The target was an MPN domain-containing protein from Gammaproteobacteria.

Target sequence: MQHALANRQHETFAVLYLNNQHAILDMEELFQGTIDAASVYPREVVRHVLNKGAAAVILCHNHPSGSTQASQADIQITRRLQSALELIDVRVLDHLIVAGSHVVSFTEQGLM

Starting nanobody, numbered sequentially along the chain: EVQLVESGGGLVQAGGSLRLSCVASGIPLRGTAQAWYRQPPGNERDWVATIVSGFKNYADSVKGRFTVSRDNAKNTLYLQMNSLEPEDTATYYCWDALNKIWGQGTLVTVSS

Here is the predicted structure of the unmutated complex.
Amino acid sequence: MQHALANRQHETFAVLYLNNQHAILDMEELFQGTIDAASVYPREVVRHVLNKGAAAVILCHNHPSGSTQASQADIQITRRLQSALELIDVRVLDHLIVAGSHVVSFTEQGLM
Amino acid sequence: EVQLVESGGGLVQAGGSLRLSCVASGIPLRGTAQAWYRQPPGNERDWVATIVSGFKNYADSVKGRFTVSRDNAKNTLYLQMNSLEPEDTATYYCWDALNKIWGQGTLVTVSS
Repeated sequence: MQHALANRQHETFAVLYLNNQHAILDMEELFQGTIDAASVYPREVVRHVLNKGAAAVILCHNHPSGSTQASQADIQITRRLQSALELIDVRVLDHLIVAGSHVVSFTEQGLM
Repeated sequence: EVQLVESGGGLVQAGGSLRLSCVASGIPLRGTAQAWYRQPPGNERDWVATIVSGFKNYADSVKGRFTVSRDNAKNTLYLQMNSLEPEDTATYYCWDALNKIWGQGTLVTVSS
């Protein structure tokens, strides 16, 4: 089974779920198979977070082009998800962009 | 071709120290999420430590005794284990969350 976001030919949005101690509970690819930027639906993310019993998440997506640059859409969806998850006491710790052999962190880039 | 290889396990007296290494090939560890797990003989695999973004977290049973770290230049994850107890006897595994891959494990035996 392919496990690496770096190897996806299409833009894929994934969530890494963590418990209160930040133990990693699971990682799920929620949207996949699109070249265009997929609309991440906060209701769906919230449903999955609650089903996993997560207290915190790391958001992840890949750029099949290899670009390490976060788009305005990436920034906006991150803020929307932070707002939605804050209401249920779940922290978004970071958003990671996977671009080939590179991984870029929103927190390290000052984007969140 | 993507591999995680643990090393550094062995036999140690209670109260002693060991440093485990996990060398990654085919994927970068930088900017991603890794964890250490352990499997005591005849038991399930237990979470030990997580390193992700700018933070490190530990299971209560090892907090204050174990330290996880990462050397990005060597693409290597470490687990420094101090004040070892017989209960720490287990096979230790490193895990990369983004690629969902495990190492093969390294055995740590702590004698009283």

Every structure and binding outcome described here was predicted, and none was measured.

The first mutant, K100P in the nanobody's CDR3, gave a large predicted loss and was discarded. Lys100 had formed a salt bridge with target Asp26, packed against target Met27 and hydrogen-bonded to its backbone. Proline offers neither charge nor a hydrogen-bond donor and constrains the loop, which may explain why the complex could no longer be modelled reliably.

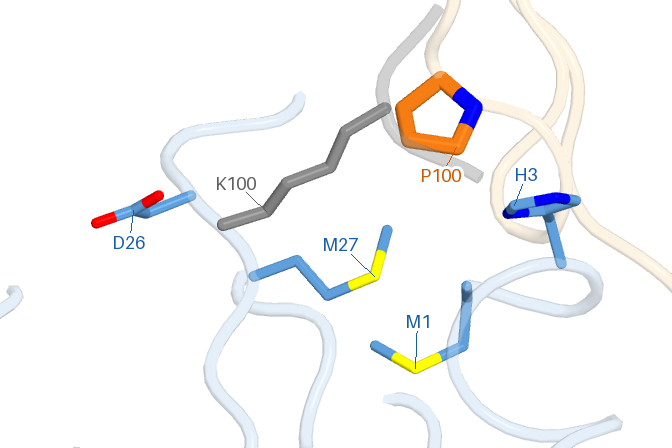
K100P near target Asp26 and Met27, with the old side chain in gray, the new in orange and target residues in blue. In every panel, a dashed line is a polar contact in that particular model; the discussion ignores those that don't recur across predictions.

F55Y, in CDR2, was predicted to be harmless but no improvement, and was not kept. Phe55 had rested against target His22 and Leu93, whereas tyrosine hydrogen-bonded to target Arg91. The new polar contact perhaps just offset the lost packing.

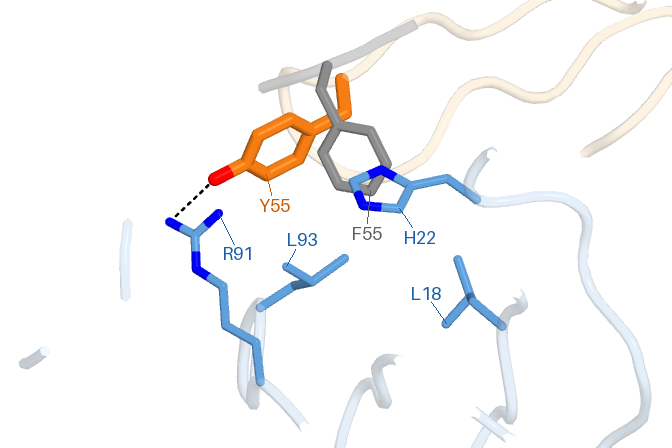
F55Y with target His22, Arg91 and Leu93.

Together, R30H in CDR1 and N57L in CDR2 ranked worse and were dropped. Arg30 had only grazed target His102 and Val103, while Asn57 had packed against target Gln21 and His22 and hydrogen-bonded to the latter. The mutant's binding mode was uncertain, and neither mutation could be singled out as the cause.

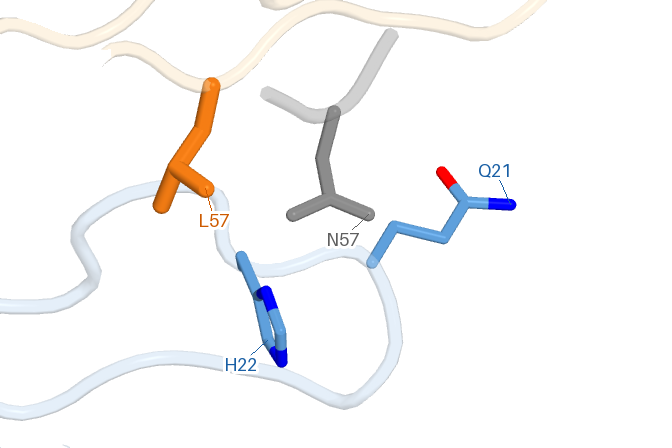
N57L beside target Gln21 and His22.

F55H left the ranking essentially unchanged, so phenylalanine stayed. Histidine made no persistent contact with the target. Elsewhere, binder Thr50 gained packing against target His22, while binder Asp60 lost its hydrogen bond to target Gln21 and binder Asn99 its contact with target Ala4. The phenylalanine's packing thus appeared dispensable.

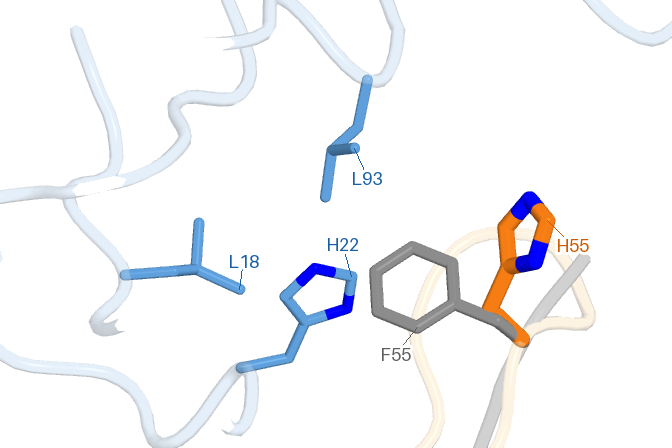
F55H with target Leu18, His22 and Leu93.

Combining T50D with K100L brought a large predicted loss, and both were rejected. Thr50, in CDR2, had hydrogen-bonded to the backbone of target His22 and packed against target Ile24. No dependable complex emerged. Placing a charge beside that hydrophobic residue and removing the lysine's salt bridge were both plausible causes.

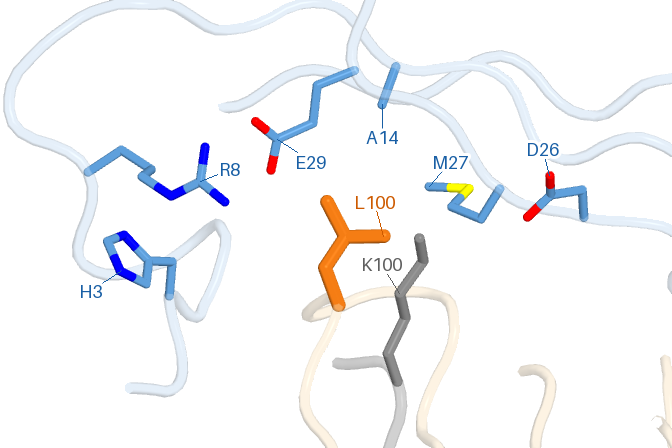
K100L near target Asp26, Met27 and Glu29.

The mutant carrying A35L and S53D ranked far worse and was set aside. Ala35, in CDR1, had brushed target Ile24, and Ser53, in CDR2, had packed against and hydrogen-bonded to target Asp94. With no trustworthy model, the explanation remained an inference: leucine may have crowded the interface, or the new aspartate may have repelled Asp94.

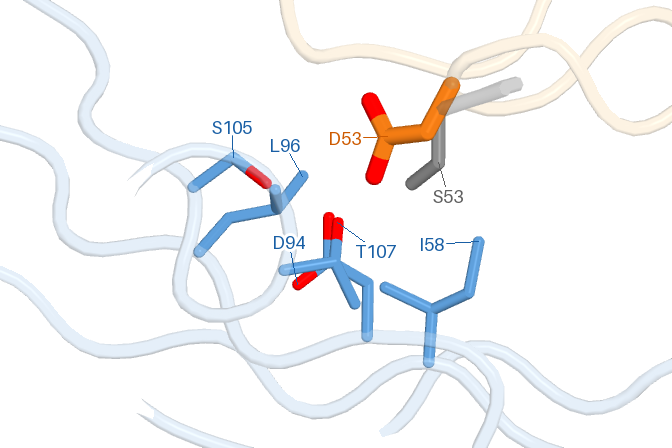
S53D with target Ile58, Asp94 and Leu96.

A97L, in CDR3, was predicted to be harmful and was not retained. Ala97 had packed against target Leu16 and Ile24, neighbours that would seem to suit leucine, yet the mutant could not be placed on the target with confidence. Its branched shape may have fitted poorly despite the matching chemistry.

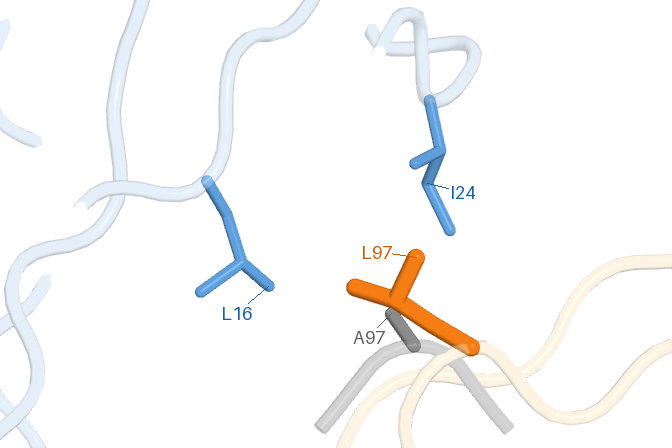
A97L beside target Leu16 and Ile24.

S53F and K100Y together produced a large predicted loss, leaving the starting nanobody as the best design so far. Aromatic rings replaced the serine that bonded to target Asp94 and the lysine that paired with target Asp26, and the complex became uncertain. Lost polar contacts or added bulk at either site could have been responsible.

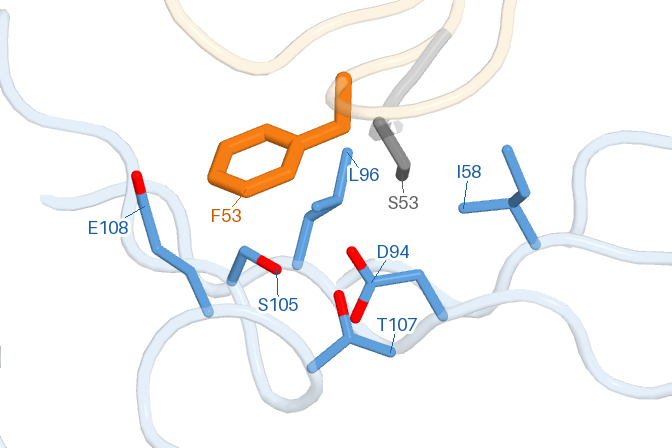
S53F with target Asp94, Leu96 and Ser105.

G31N, in CDR1, yielded a predicted gain and became the best design so far. Glycine had made only glancing contact with target Leu96 and Val103. Asparagine hydrogen-bonded to the backbone of target Val103 and to target Glu108, and packed against Val103 and Ser105. Binder Arg30 also gained a salt bridge with Glu108. The small amide seemed well suited to linking CDR1 to this strand and the adjoining helix.

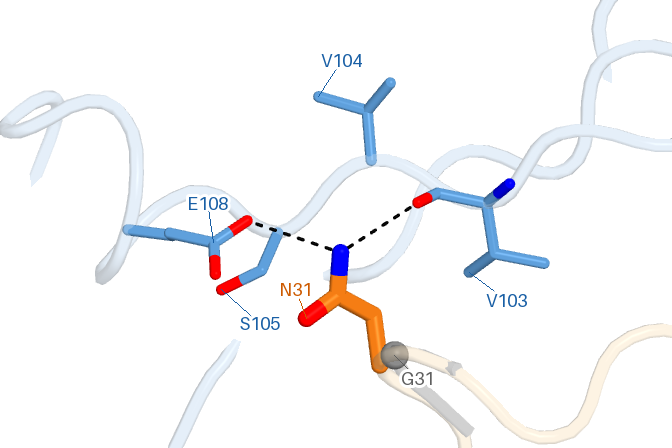
G31N with target Val103, Ser105 and Glu108.

N31H ranked worse than this new design, so asparagine remained. Histidine still hydrogen-bonded to target Glu108 and packed against it and Ser105, but lost both the packing and the backbone hydrogen bond at Val103. Reaching that strand residue therefore appeared to be an important part of the asparagine's contribution.

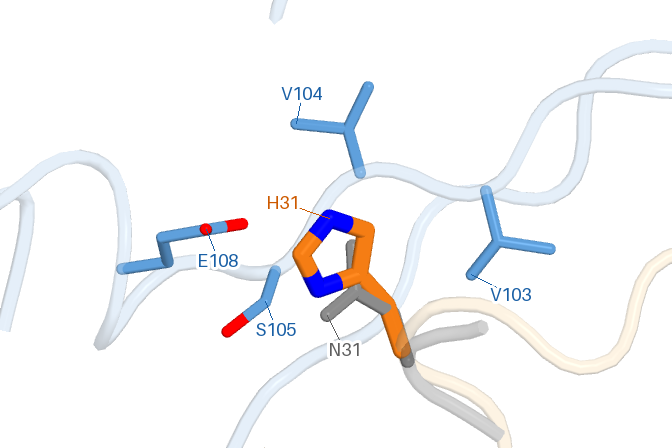
N31H with target Val103, Ser105 and Glu108.

T50Y with L98Y was predicted to be very harmful, and neither was kept. Thr50 had engaged target His22 and Ile24, while Leu98, in CDR3, had packed against target Cys60 and Leu96. Either tyrosine could have been hard to accommodate, but no reliable structure was available to distinguish them.

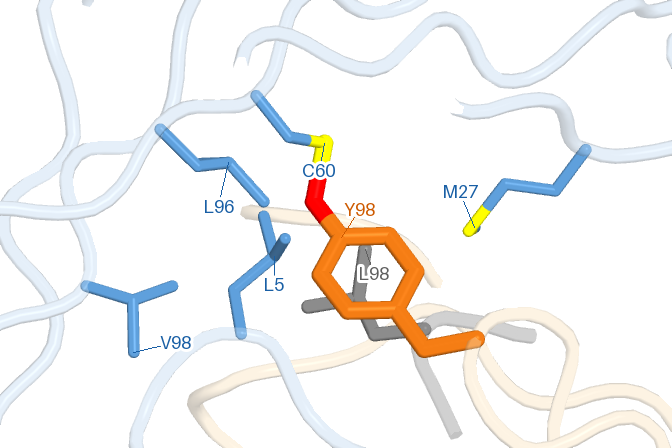
L98Y with target Met27, Cys60 and Leu96.

T50F alone ranked far worse and was discarded, its binding mode again unresolved. Phenylalanine is much larger than threonine and lacks a hydroxyl to offer the backbone of target His22. Taken with the aspartate and tyrosine mutants, this suggested a snug site suited to a small, uncharged, polar side chain.

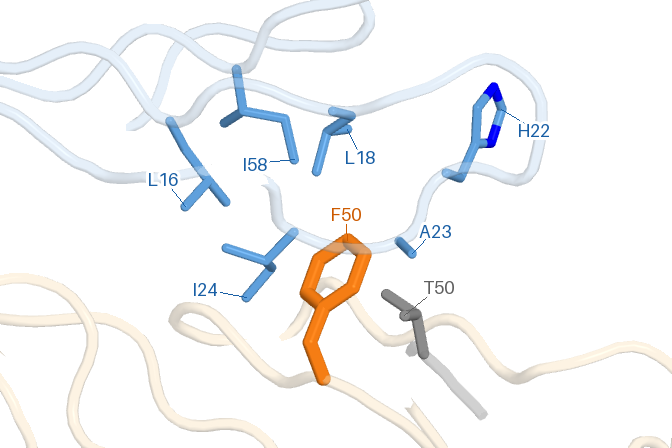
T50F with target Leu16, His22 and Ile24.

N57G was predicted to be helpful and was carried forward. Glycine gave up the asparagine's packing and hydrogen bond, scarcely touching target Gln21 and His22. However, the backbones of binder Lys56 and Tyr58 now hydrogen-bonded to His22 and Gln21, respectively, although binder Ala97 lost contact with target Leu16. Removing the side chain probably let the CDR2 main chain settle against this loop, which leucine would not have allowed.

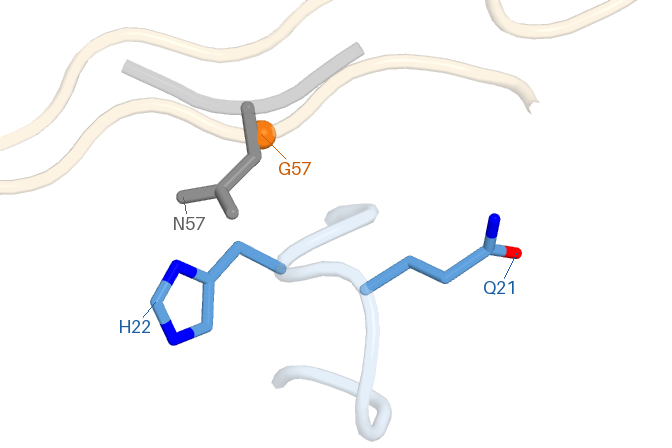
N57G beside target Gln21 and His22.

A97E and L98F together gave a predicted gain, and both entered the best design so far. Ala97 had by then packed only against target Ile24. Glutamate lay along target Leu16, Ile24 and Met27 and hydrogen-bonded to the Met27 backbone, despite approaching the like-charged Asp26. Leu98 had only skimmed target Ala4, Met27 and Val98, whereas phenylalanine packed against target Met1, Met27 and Leu96 and formed a main-chain hydrogen bond with Met1. Binder Asn31 lost its packing on target Ser105. Fuller CDR3 packing was a likely explanation, though neither mutation could be credited alone.

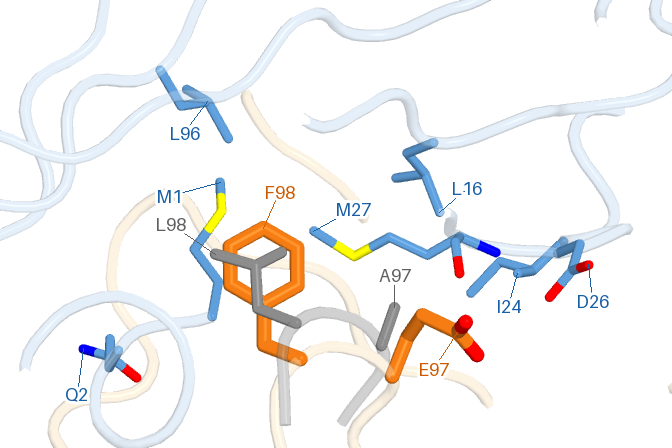
A97E and L98F with target Met1, Leu16, Ile24, Asp26, Met27 and Leu96.

P28H, in CDR1, ranked worse and was dropped. Proline had lain lightly against target Gln2 and Ser101. Histidine packed against Ser101, and binder Phe98 gained contact with target Cys60, so the contacts did not explain the loss. Proline may have helped to hold the loop's shape.

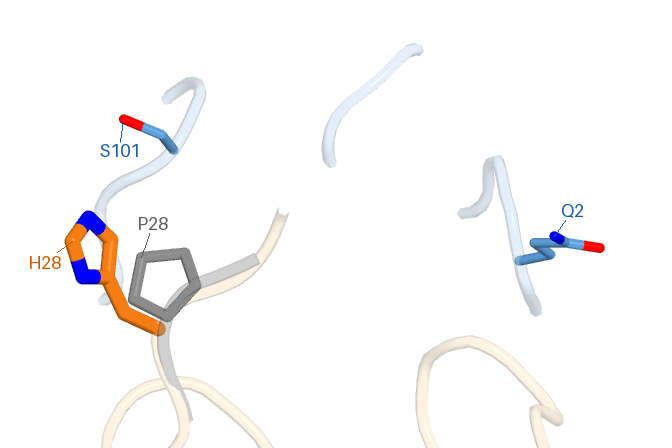
P28H near target Gln2 and Ser101.

Pairing G26S with S53T led to a predicted loss, and neither was adopted. Position 26, in CDR1, made no lasting target contact with either residue. Thr53 kept the serine's hydrogen bond to target Asp94 but packed against Leu96 instead of Asp94. These small differences did not clearly account for the result.

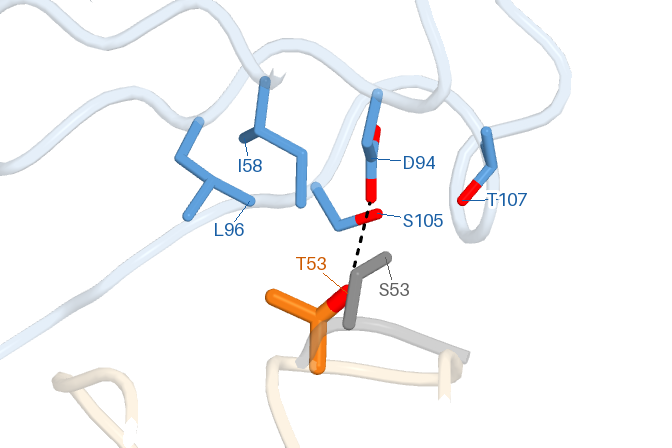
S53T with target Asp94 and Leu96.

A33P, in CDR1, ranked better and was kept. Alanine had hardly reached target Leu16 and Ile24, whereas proline packed against Leu16. Binder Pro28 gained packing on target Ser101, and binder Phe98 on target Cys60 and Val98. Meanwhile, binder Ser53 lost its packing on target Asp94, and binder Glu97 its hydrogen bond to the Met27 backbone. The ring may have both filled hydrophobic space and stiffened the loop.

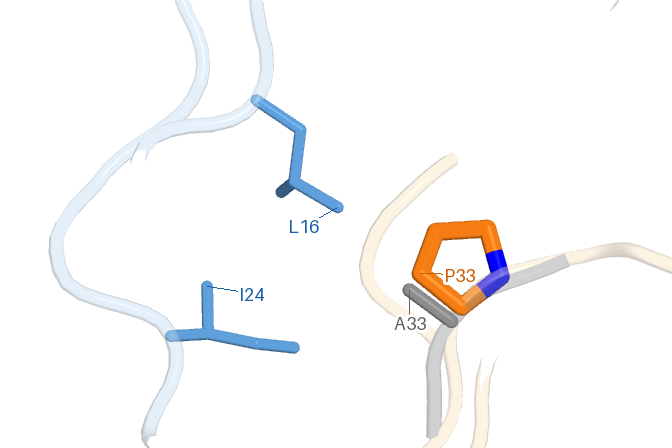
A33P beside target Leu16 and Ile24.

The best design overall carried G31N, A33P, N57G, A97E and L98F. It ranked far better than the starting nanobody, with a confidently predicted interface.

Final sequence: EVQLVESGGGLVQAGGSLRLSCVASGIPLRNTPQAWYRQPPGNERDWVATIVSGFKGYADSVKGRFTVSRDNAKNTLYLQMNSLEPEDTATYYCWDEFNKIWGQGTLVTVSS

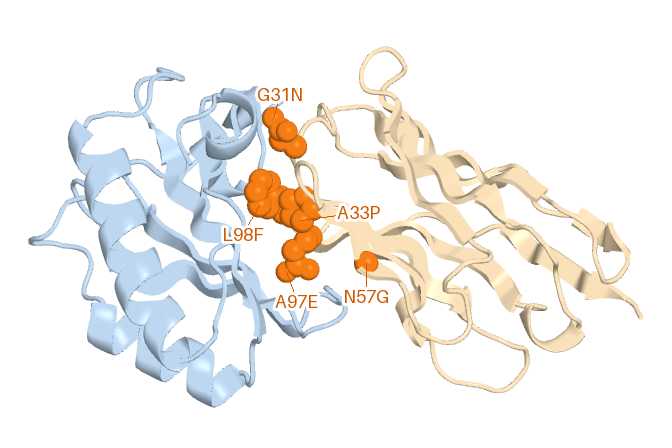
The final complex, with the target in pale blue, the binder in pale orange and side chains differing from the start as orange spheres.

Overall, the predictions favored a binder that covered the target's hydrophobic residues and secured the surrounding backbone with hydrogen bonds. Binder Pro33 packed on target Leu16, and binder Glu97 on Leu16, Ile24 and Met27, while the ring of binder Phe98 met target His3, Met27, Cys60 and Val98. The last two were favored only as a pair. In CDR1, the preferred residue at position 31 was a small amide reaching target Val103 and Glu108, supported by the salt bridge from Arg30. In CDR2, the predictions favored small hydroxyl-bearing residues, Thr50 at target His22 and Ser53 at target Asp94, and glycine at 57, which freed the neighbouring backbone to bond to target Gln21 and His22. Position 55 tolerated each aromatic residue tried.

The predictions argued against a bulky ring at position 50, leucine at 97 and histidine at 28 or 31. Acidic residues at 50 or 53 and an aromatic residue at 53 also looked unfavorable, though each was tested only alongside another mutation. Lys100 appeared worth keeping, since every mutant that replaced it ranked far worse, although its salt bridge to target Asp26 was not among the final modelled contacts.